The target, a Corynebacterium teichoic acid biosynthesis protein: MSSDATAMAHRVARPGTVATWLNHWSIQHADWTALRQVSCIGIDGTLLQLLMRRAGYDLGRTSADLVLPILFRDVLPANSAIALIGAAPGVAQKAAARLGNRHRVRAWDGYGQLSALRSDPHELQEFAPDIIVLGLGAGLQDEVAVEFHAHFPAAVICTSGGWIDQFSRKEQYFPAWVHRFRLGWLWRILHEPRRLLRRYTIDAVTIVLKQRDYLGTLQQMQVEPTPICLEVQPRT

The starting design, an 84-residue minibinder: SKKEKKLEEKQLTLLAKVVSLVAKEVIKDIREEDGNDKKLIQDVKNFAVKVLKRIAKEAGGVSKKAKKAAEEEIFILNTLFGPN

Co-folded model of the target and the binder:
Amino acid sequence: MSSDATAMAHRVARPGTVATWLNHWSIQHADWTALRQVSCIGIDGTLLQLLMRRAGYDLGRTSADLVLPILFRDVLPANSAIALIGAAPGVAQKAAARLGNRHRVRAWDGYGQLSALRSDPHELQEFAPDIIVLGLGAGLQDEVAVEFHAHFPAAVICTSGGWIDQFSRKEQYFPAWVHRFRLGWLWRILHEPRRLLRRYTIDAVTIVLKQRDYLGTLQQMQVEPTPICLEVQPRT
Amino acid sequence: SKKEKKLEEKQLTLLAKVVSLVAKEVIKDIREEDGNDKKLIQDVKNFAVKVLKRIAKEAGGVSKKAKKAAEEEIFILNTLFGPN
């Protein structure tokens, strides 16, 4: 595992951290109001990283699926309280079962159980999580992360994209180096039907053509680049 | 439509150039992080070439220009990083 993923795991583990990741697709669907309120933003994807490097932001790549295994294995104390919130009904429970040998893990789905937690967080409050992991998809997961930070200001809150679902199934679809260099989007271009290829083409082309808009928004947020993430400055 | 094909031509041409640039950037990272790991560099190059061949195939029904752009990027990557 890279030293960047280990360093990011330590950054995420600091109490009260709200951490999320962006790639070339999710930045196009981001909730910018929520992103202005997170602690740090990791860059998950070679295309977004390339564009950021050309704009003067030289930082490494990480992702929730590289960082979270390190966080749970090496960085969090044993018997930490972990809340997994997301994915289809039953899926987060399978992921929780795989973590339960080292930590206290409880799961809520990203649908009805999430809705109940948003209306009344008392079950989550009684669980008293040290970390909340949100797998709710681009936009929504950042919104909920900020919302739950208000209720759990000492907890670590991080978004995970598809990690809860992937971890529950133990499946790997592409070679390890494709995963390491965050080239899954190119793997999909190679292997997907023609209709999906057109969509992935549009997603990649759009970020190249509109990079000033997205990178300009990050600049307006006055983020501070570090080797592993963008630190988000508190609003004044 | 003719307007849709012209848009797709531009998109596929740009995608081919992006794939090539991403491959070059990854190979640069390999050289800096893993030394000159020839097998890993070749794996990344061959993968990018496969993606570019897919782009060239899809471009064949759309635009000779887009197909040629993908084929030129294949040539560039093979010249820079091949043969193994």

The target's site was a mostly helical, hydrophobic surface including Leu47, Trp177, Phe181, Ile189, Leu190 and Val205, bordered by arginines. Binder helices 1 and 2 lay against it. All structures and binding changes here were computed, not observed. Each trial mutated the best binder so far, called the parent.

Trial 1 put tyrosine in place of Asp29, which formed salt bridges from helix 1 to target Arg53 and Arg61. The mutation was expected to weaken the complex. The ring reached target Phe181, but that apparently did not repay the lost charge pairs, including binder Glu33 with target Arg180.

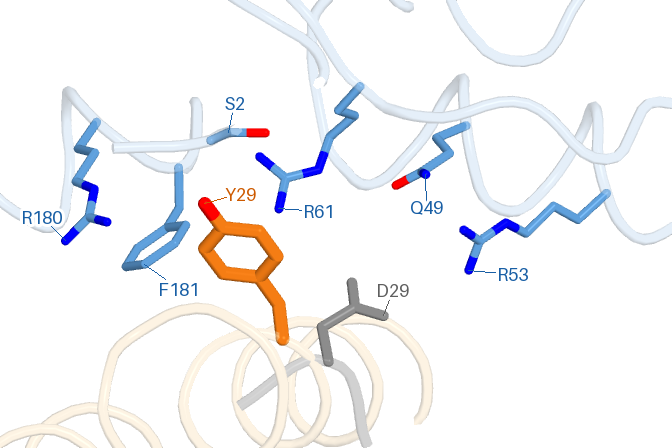
Tyrosine (orange) in place of Asp29 (gray), with target Arg53, Arg61 and Phe181 in blue. The close-ups each come from a single predicted structure, whose polar contacts are dashed; the description keeps to bonds found in a majority of the models.

Trial 2 put tyrosine in place of Arg54 on helix 2. The arginine hydrogen-bonded to the target backbone at Ile189, Leu190 and Glu192 and touched Leu197. Predicted binding was judged far worse than the parent's. Tyrosine met target Ile189 and Leu197 but made none of those bonds, suggesting that this helix end needed a donor able to reach its exposed carbonyls.

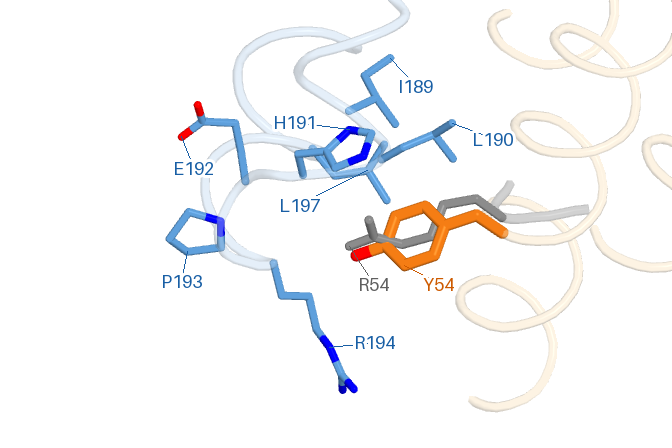
Tyrosine in place of Arg54, near target Ile189, Leu190, Glu192 and Leu197.

Trial 3 combined glycine in place of Asp34, the helix 1 partner of target Arg180, with lysine in place of the backbone-bonding Arg54. Together they made a poorer predicted binder. Lysine kept the backbone bonds, while glycine lost the salt bridge and may have loosened its helix. Either mutation could have been responsible.

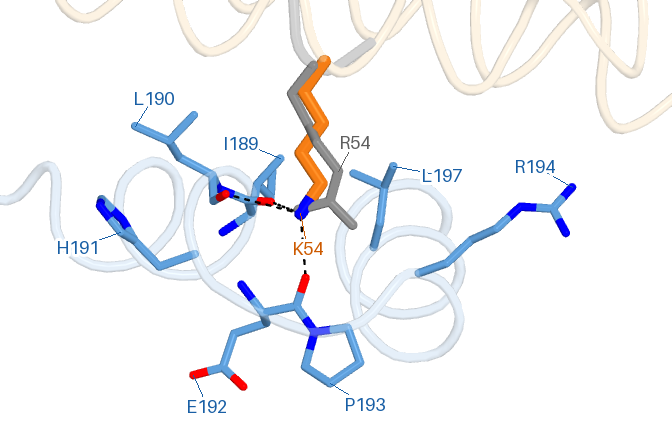
Lysine in place of Arg54, near target Ile189, Leu190 and Glu192.

Trial 4 put methionine in place of Arg54 and asparagine in place of Phe47, whose ring extended from helix 2 among target Trp177, Leu183, Leu186, Trp187 and Leu190. The variant showed far poorer modelled binding. It could not be placed reliably, so the loss of both a hydrophobic anchor and the backbone bonds was only a plausible explanation.

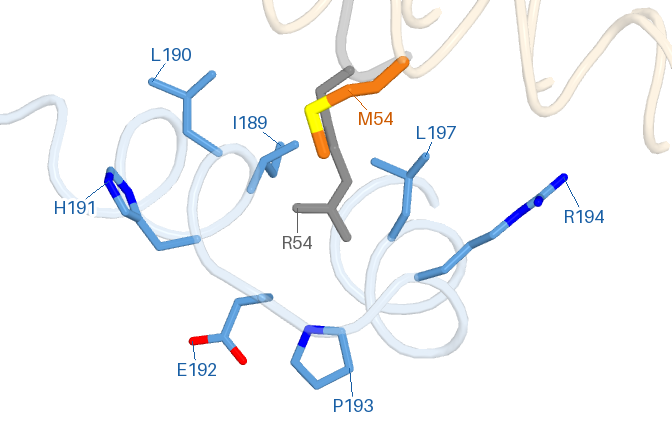
Methionine in place of Arg54, with target Ile189, Leu190 and Glu192.

Trial 5 put isoleucine in place of Val18, which touched target Leu47 from helix 1, and glutamine in place of the salt-bridging Asp29. Next to the parent, this variant was predicted to bind better, and it became the new parent. Ile18 additionally reached target Val205 and Val208, while Gln29 hydrogen-bonded to target Gln49 and Arg61. Fuller hydrophobic packing with polar pairing preserved may explain the gain, though neither mutation was tested alone.

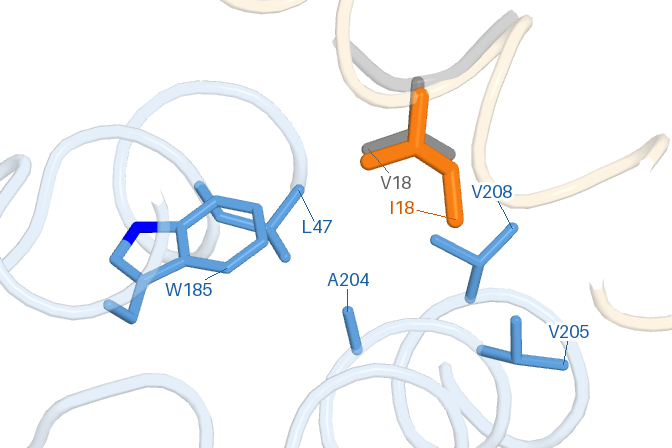
Isoleucine in place of Val18, near target Leu47, Val205 and Val208.

Trial 6 put tyrosine in place of Gln29, the new partner of target Gln49 and Arg61. This was expected to weaken the complex. Tyrosine again found target Phe181, but the hydrogen bonds went, as did the salt bridges from binder Glu25 and Glu33. Those polar losses probably outweighed the aromatic contact.

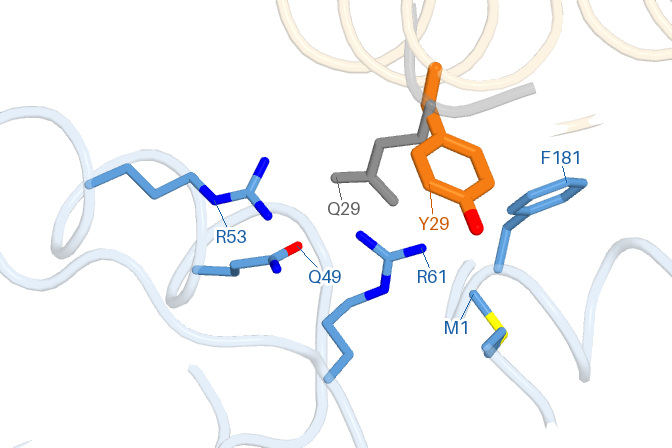
Tyrosine in place of Gln29, near target Gln49, Arg61 and Phe181.

Trial 7 paired isoleucine in place of Val26, which faced target Phe181 and Leu183 from helix 1, with lysine in place of Arg54. Computed binding came out worse than the parent's. Ile26 added target Thr46 and lysine kept the backbone bonds, so the contacts did not explain the decline.

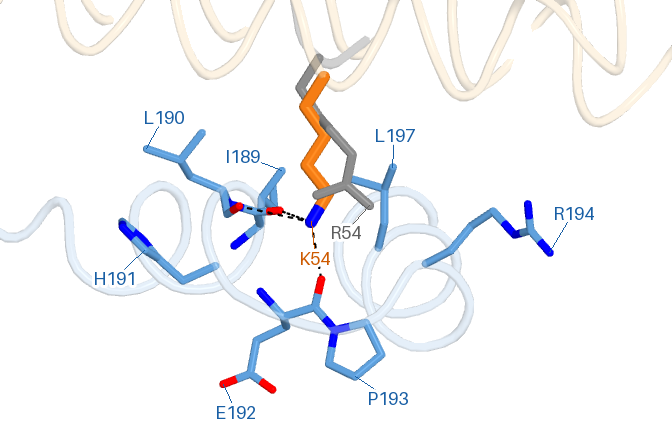
Lysine in place of Arg54, beside target Ile189, Leu190 and Glu192.

Trial 8 put phenylalanine in place of Leu12, a helix 1 residue with no consistent target contact. It made the design a far poorer predicted binder. The ring reached target Leu197, but binder Leu14 lost target Leu209, and binder Ile18 lost target Leu47 and Val205. The added bulk may have shifted the helix off its seat.

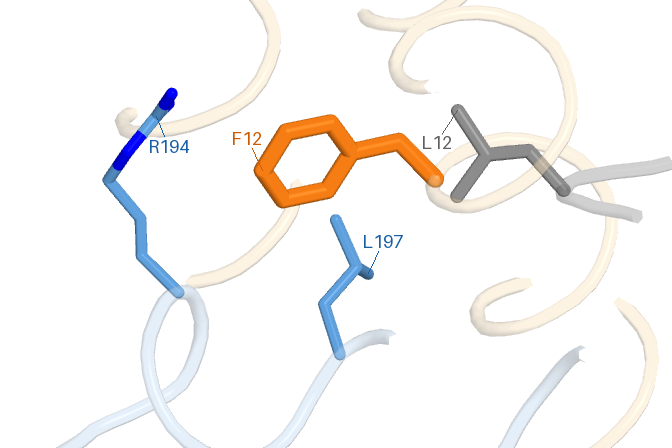
Phenylalanine in place of Leu12, near target Arg194 and Leu197.

Trial 9 combined tyrosine in place of the hydrogen-bonding Gln29 with valine in place of Ile30, which rested against target Phe181. The variant showed poorer predicted binding. Both new residues touched that ring, but the hydrogen bonds and the link from binder Glu33 to target Arg180 disappeared. Shrinking this neighbour apparently did not help tyrosine fit.

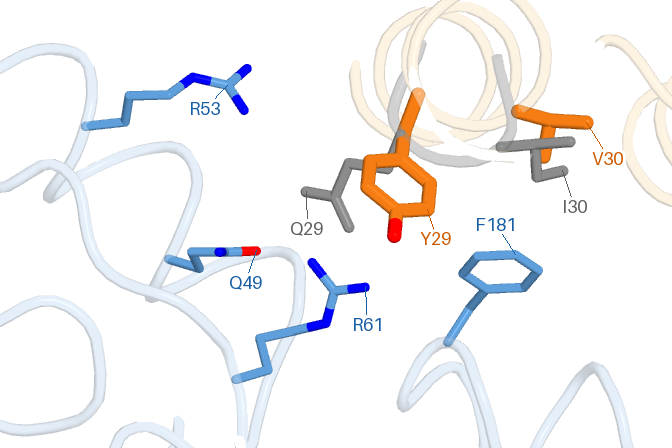
Tyrosine in place of Gln29 and valine in place of Ile30, near target Gln49, Arg61 and Phe181.

Trial 10 put isoleucine in place of Gln11, which only grazed target Thr201, Ile202 and Val205 from helix 1. It was predicted to bind worse than the parent. Isoleucine settled against target Thr201, and the contacts offered no clear reason for the loss.

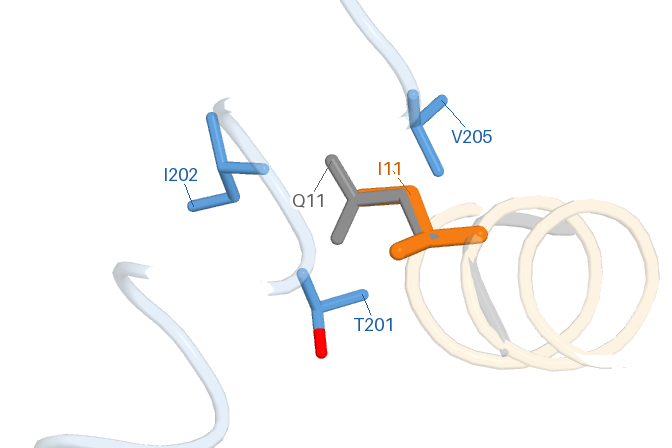
Isoleucine in place of Gln11, near target Thr201, Ile202 and Val205.

Trial 11 put threonine in place of Val19, alanine in place of Val26 and tyrosine in place of Gln29. On the target, the old residues had respectively brushed Leu186, touched Phe181 and Leu183, and bonded to Gln49 and Arg61. The combination was expected to strengthen the complex, and all three were carried forward.

Thr19 sat more firmly against target Leu186, Ala26 kept target Phe181, and Tyr29 now lay among target Thr46, Arg61 and Phe181. Alanine may have made room for a ring that had fared poorly alongside Val26, although Thr19 could also have contributed.

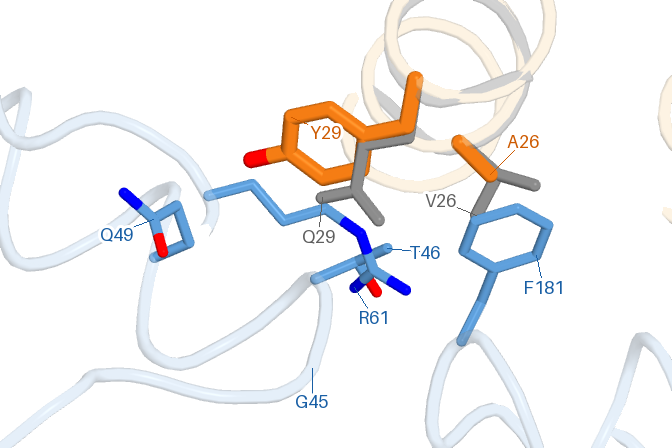
Tyrosine in place of Gln29 and alanine in place of Val26, near target Thr46, Arg61 and Phe181, with the old binder laid onto the new pose.

Trial 12 put phenylalanine in place of Leu14, which touched target Leu209 from helix 1. Its modelled binding was judged better, making it the next parent. The ring spanned target Val205, Val208 and Leu209, and binder Ile18 regained target Leu47. The broader side chain probably covered this hydrophobic patch more completely.

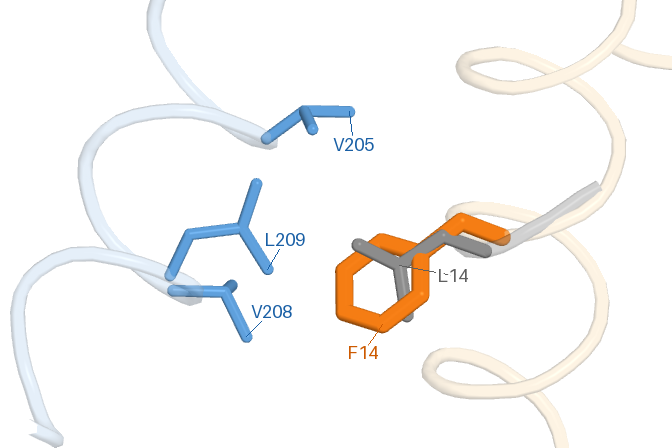
Phenylalanine in place of Leu14, near target Val205, Val208 and Leu209.

Trial 13 put leucine back in place of Phe14 on that patch, and aspartate in place of Glu33, which paired with target Arg61 and Arg180 and touched Leu66. These made a far poorer predicted binder. Leu14 kept only target Leu209, and Asp33 held the salt bridges without glutamate's packing. Undoing the previous gain likely explained part of the drop, and the shorter acid may have added to it.

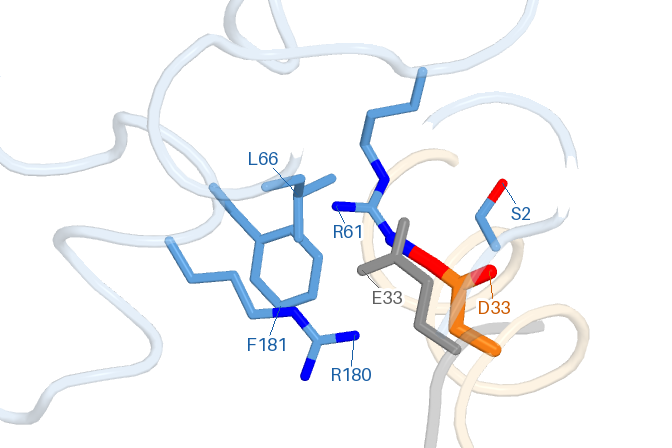
Aspartate in place of Glu33, near target Arg61, Leu66 and Arg180.

Trial 14 put tryptophan in place of Asp34, leucine in place of Lys50 and aspartate in place of Arg54. The originals engaged target Arg180, Leu190 and the backbone around Ile189, respectively. The variant showed far poorer computed binding and had no dependable pose. Aspartate cannot donate hydrogen bonds to carbonyls, a likely problem, but the three effects could not be separated.

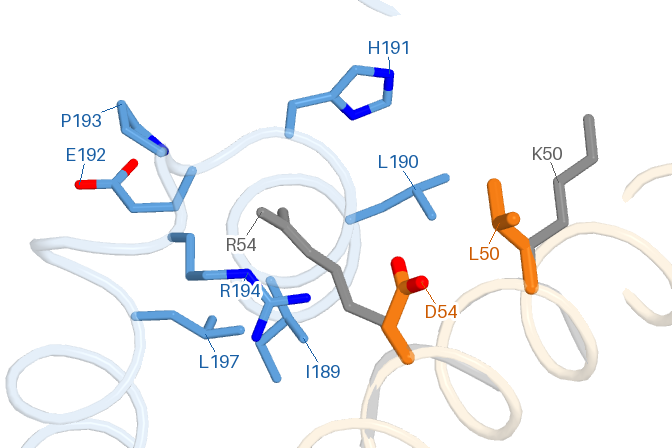
Aspartate in place of Arg54 and leucine in place of Lys50, near target Ile189, Leu190 and Glu192, with the variant laid onto the parent's pose.

Trial 15 put alanine in place of Val51, which met target Ile189 from helix 2. It was predicted to bind far worse than the parent. Its placement was too uncertain to read contacts from, but the smaller side chain may have left a cavity at the interface or between the binder's helices.

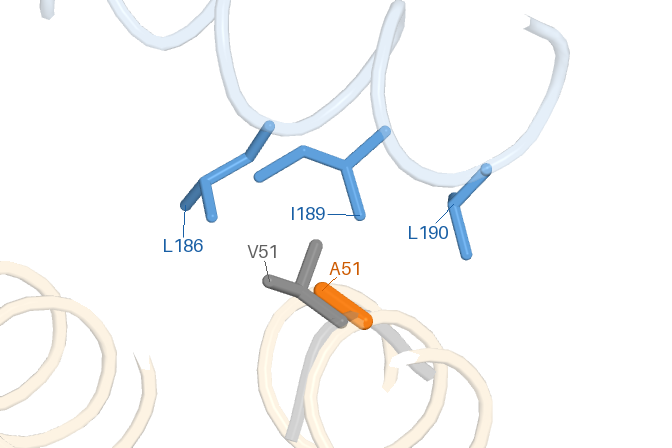
Alanine in place of Val51, with target Leu186, Ile189 and Leu190.

Trial 16 put tyrosine in place of Ile30, methionine in place of Val44 and phenylalanine in place of Lys57. These had touched target Phe181, Trp177 and the like-charged Arg194, respectively. The mutations were expected to weaken the complex greatly. No trustworthy pose emerged, so crowding by the larger side chains remained a guess.

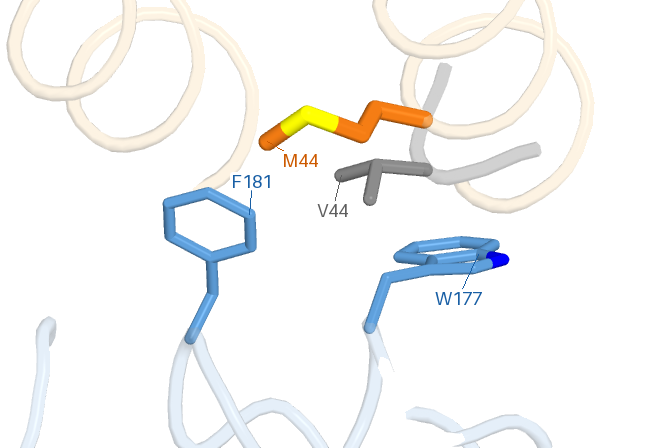
Methionine in place of Val44, with target Trp177 and Phe181.

The best design came from trial 12, carried Phe14, Ile18, Thr19, Ala26 and Tyr29, and was predicted to bind far better than the start: SKKEKKLEEKQLTFLAKITSLVAKEAIKYIREEDGNDKKLIQDVKNFAVKVLKRIAKEAGGVSKKAKKAAEEEIFILNTLFGPN

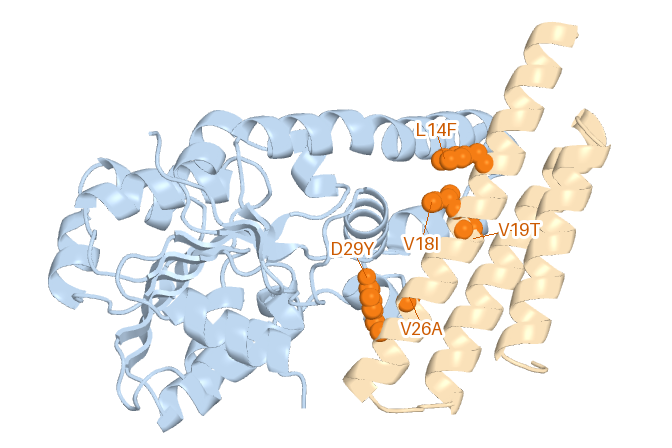
The final complex, with the target pale blue, the binder pale orange and side chains that differ from the start as orange spheres.

On binder helix 1, the predictions favored phenylalanine at 14 and isoleucine at 18 over the target's Leu47, Val205, Val208 and Leu209 patch, though only Phe14 was tested alone. Tyrosine at 29 was favored only together with Ala26 and Thr19; otherwise aspartate or glutamine did better. The best design also kept acids at 8, 25, 33, 34 and 58 facing the target's arginines.

On binder helix 2, they favored keeping arginine at 54 for the target backbone and valine at 51 against target Ile189. Binder Val44 and Phe47 covered the area around target Trp177, although their individual worth was untested. The predictions argued against an aromatic ring at 12 or 54, isoleucine at 11, a smaller residue at 51, and trading established polar bonds for an isolated hydrophobic contact.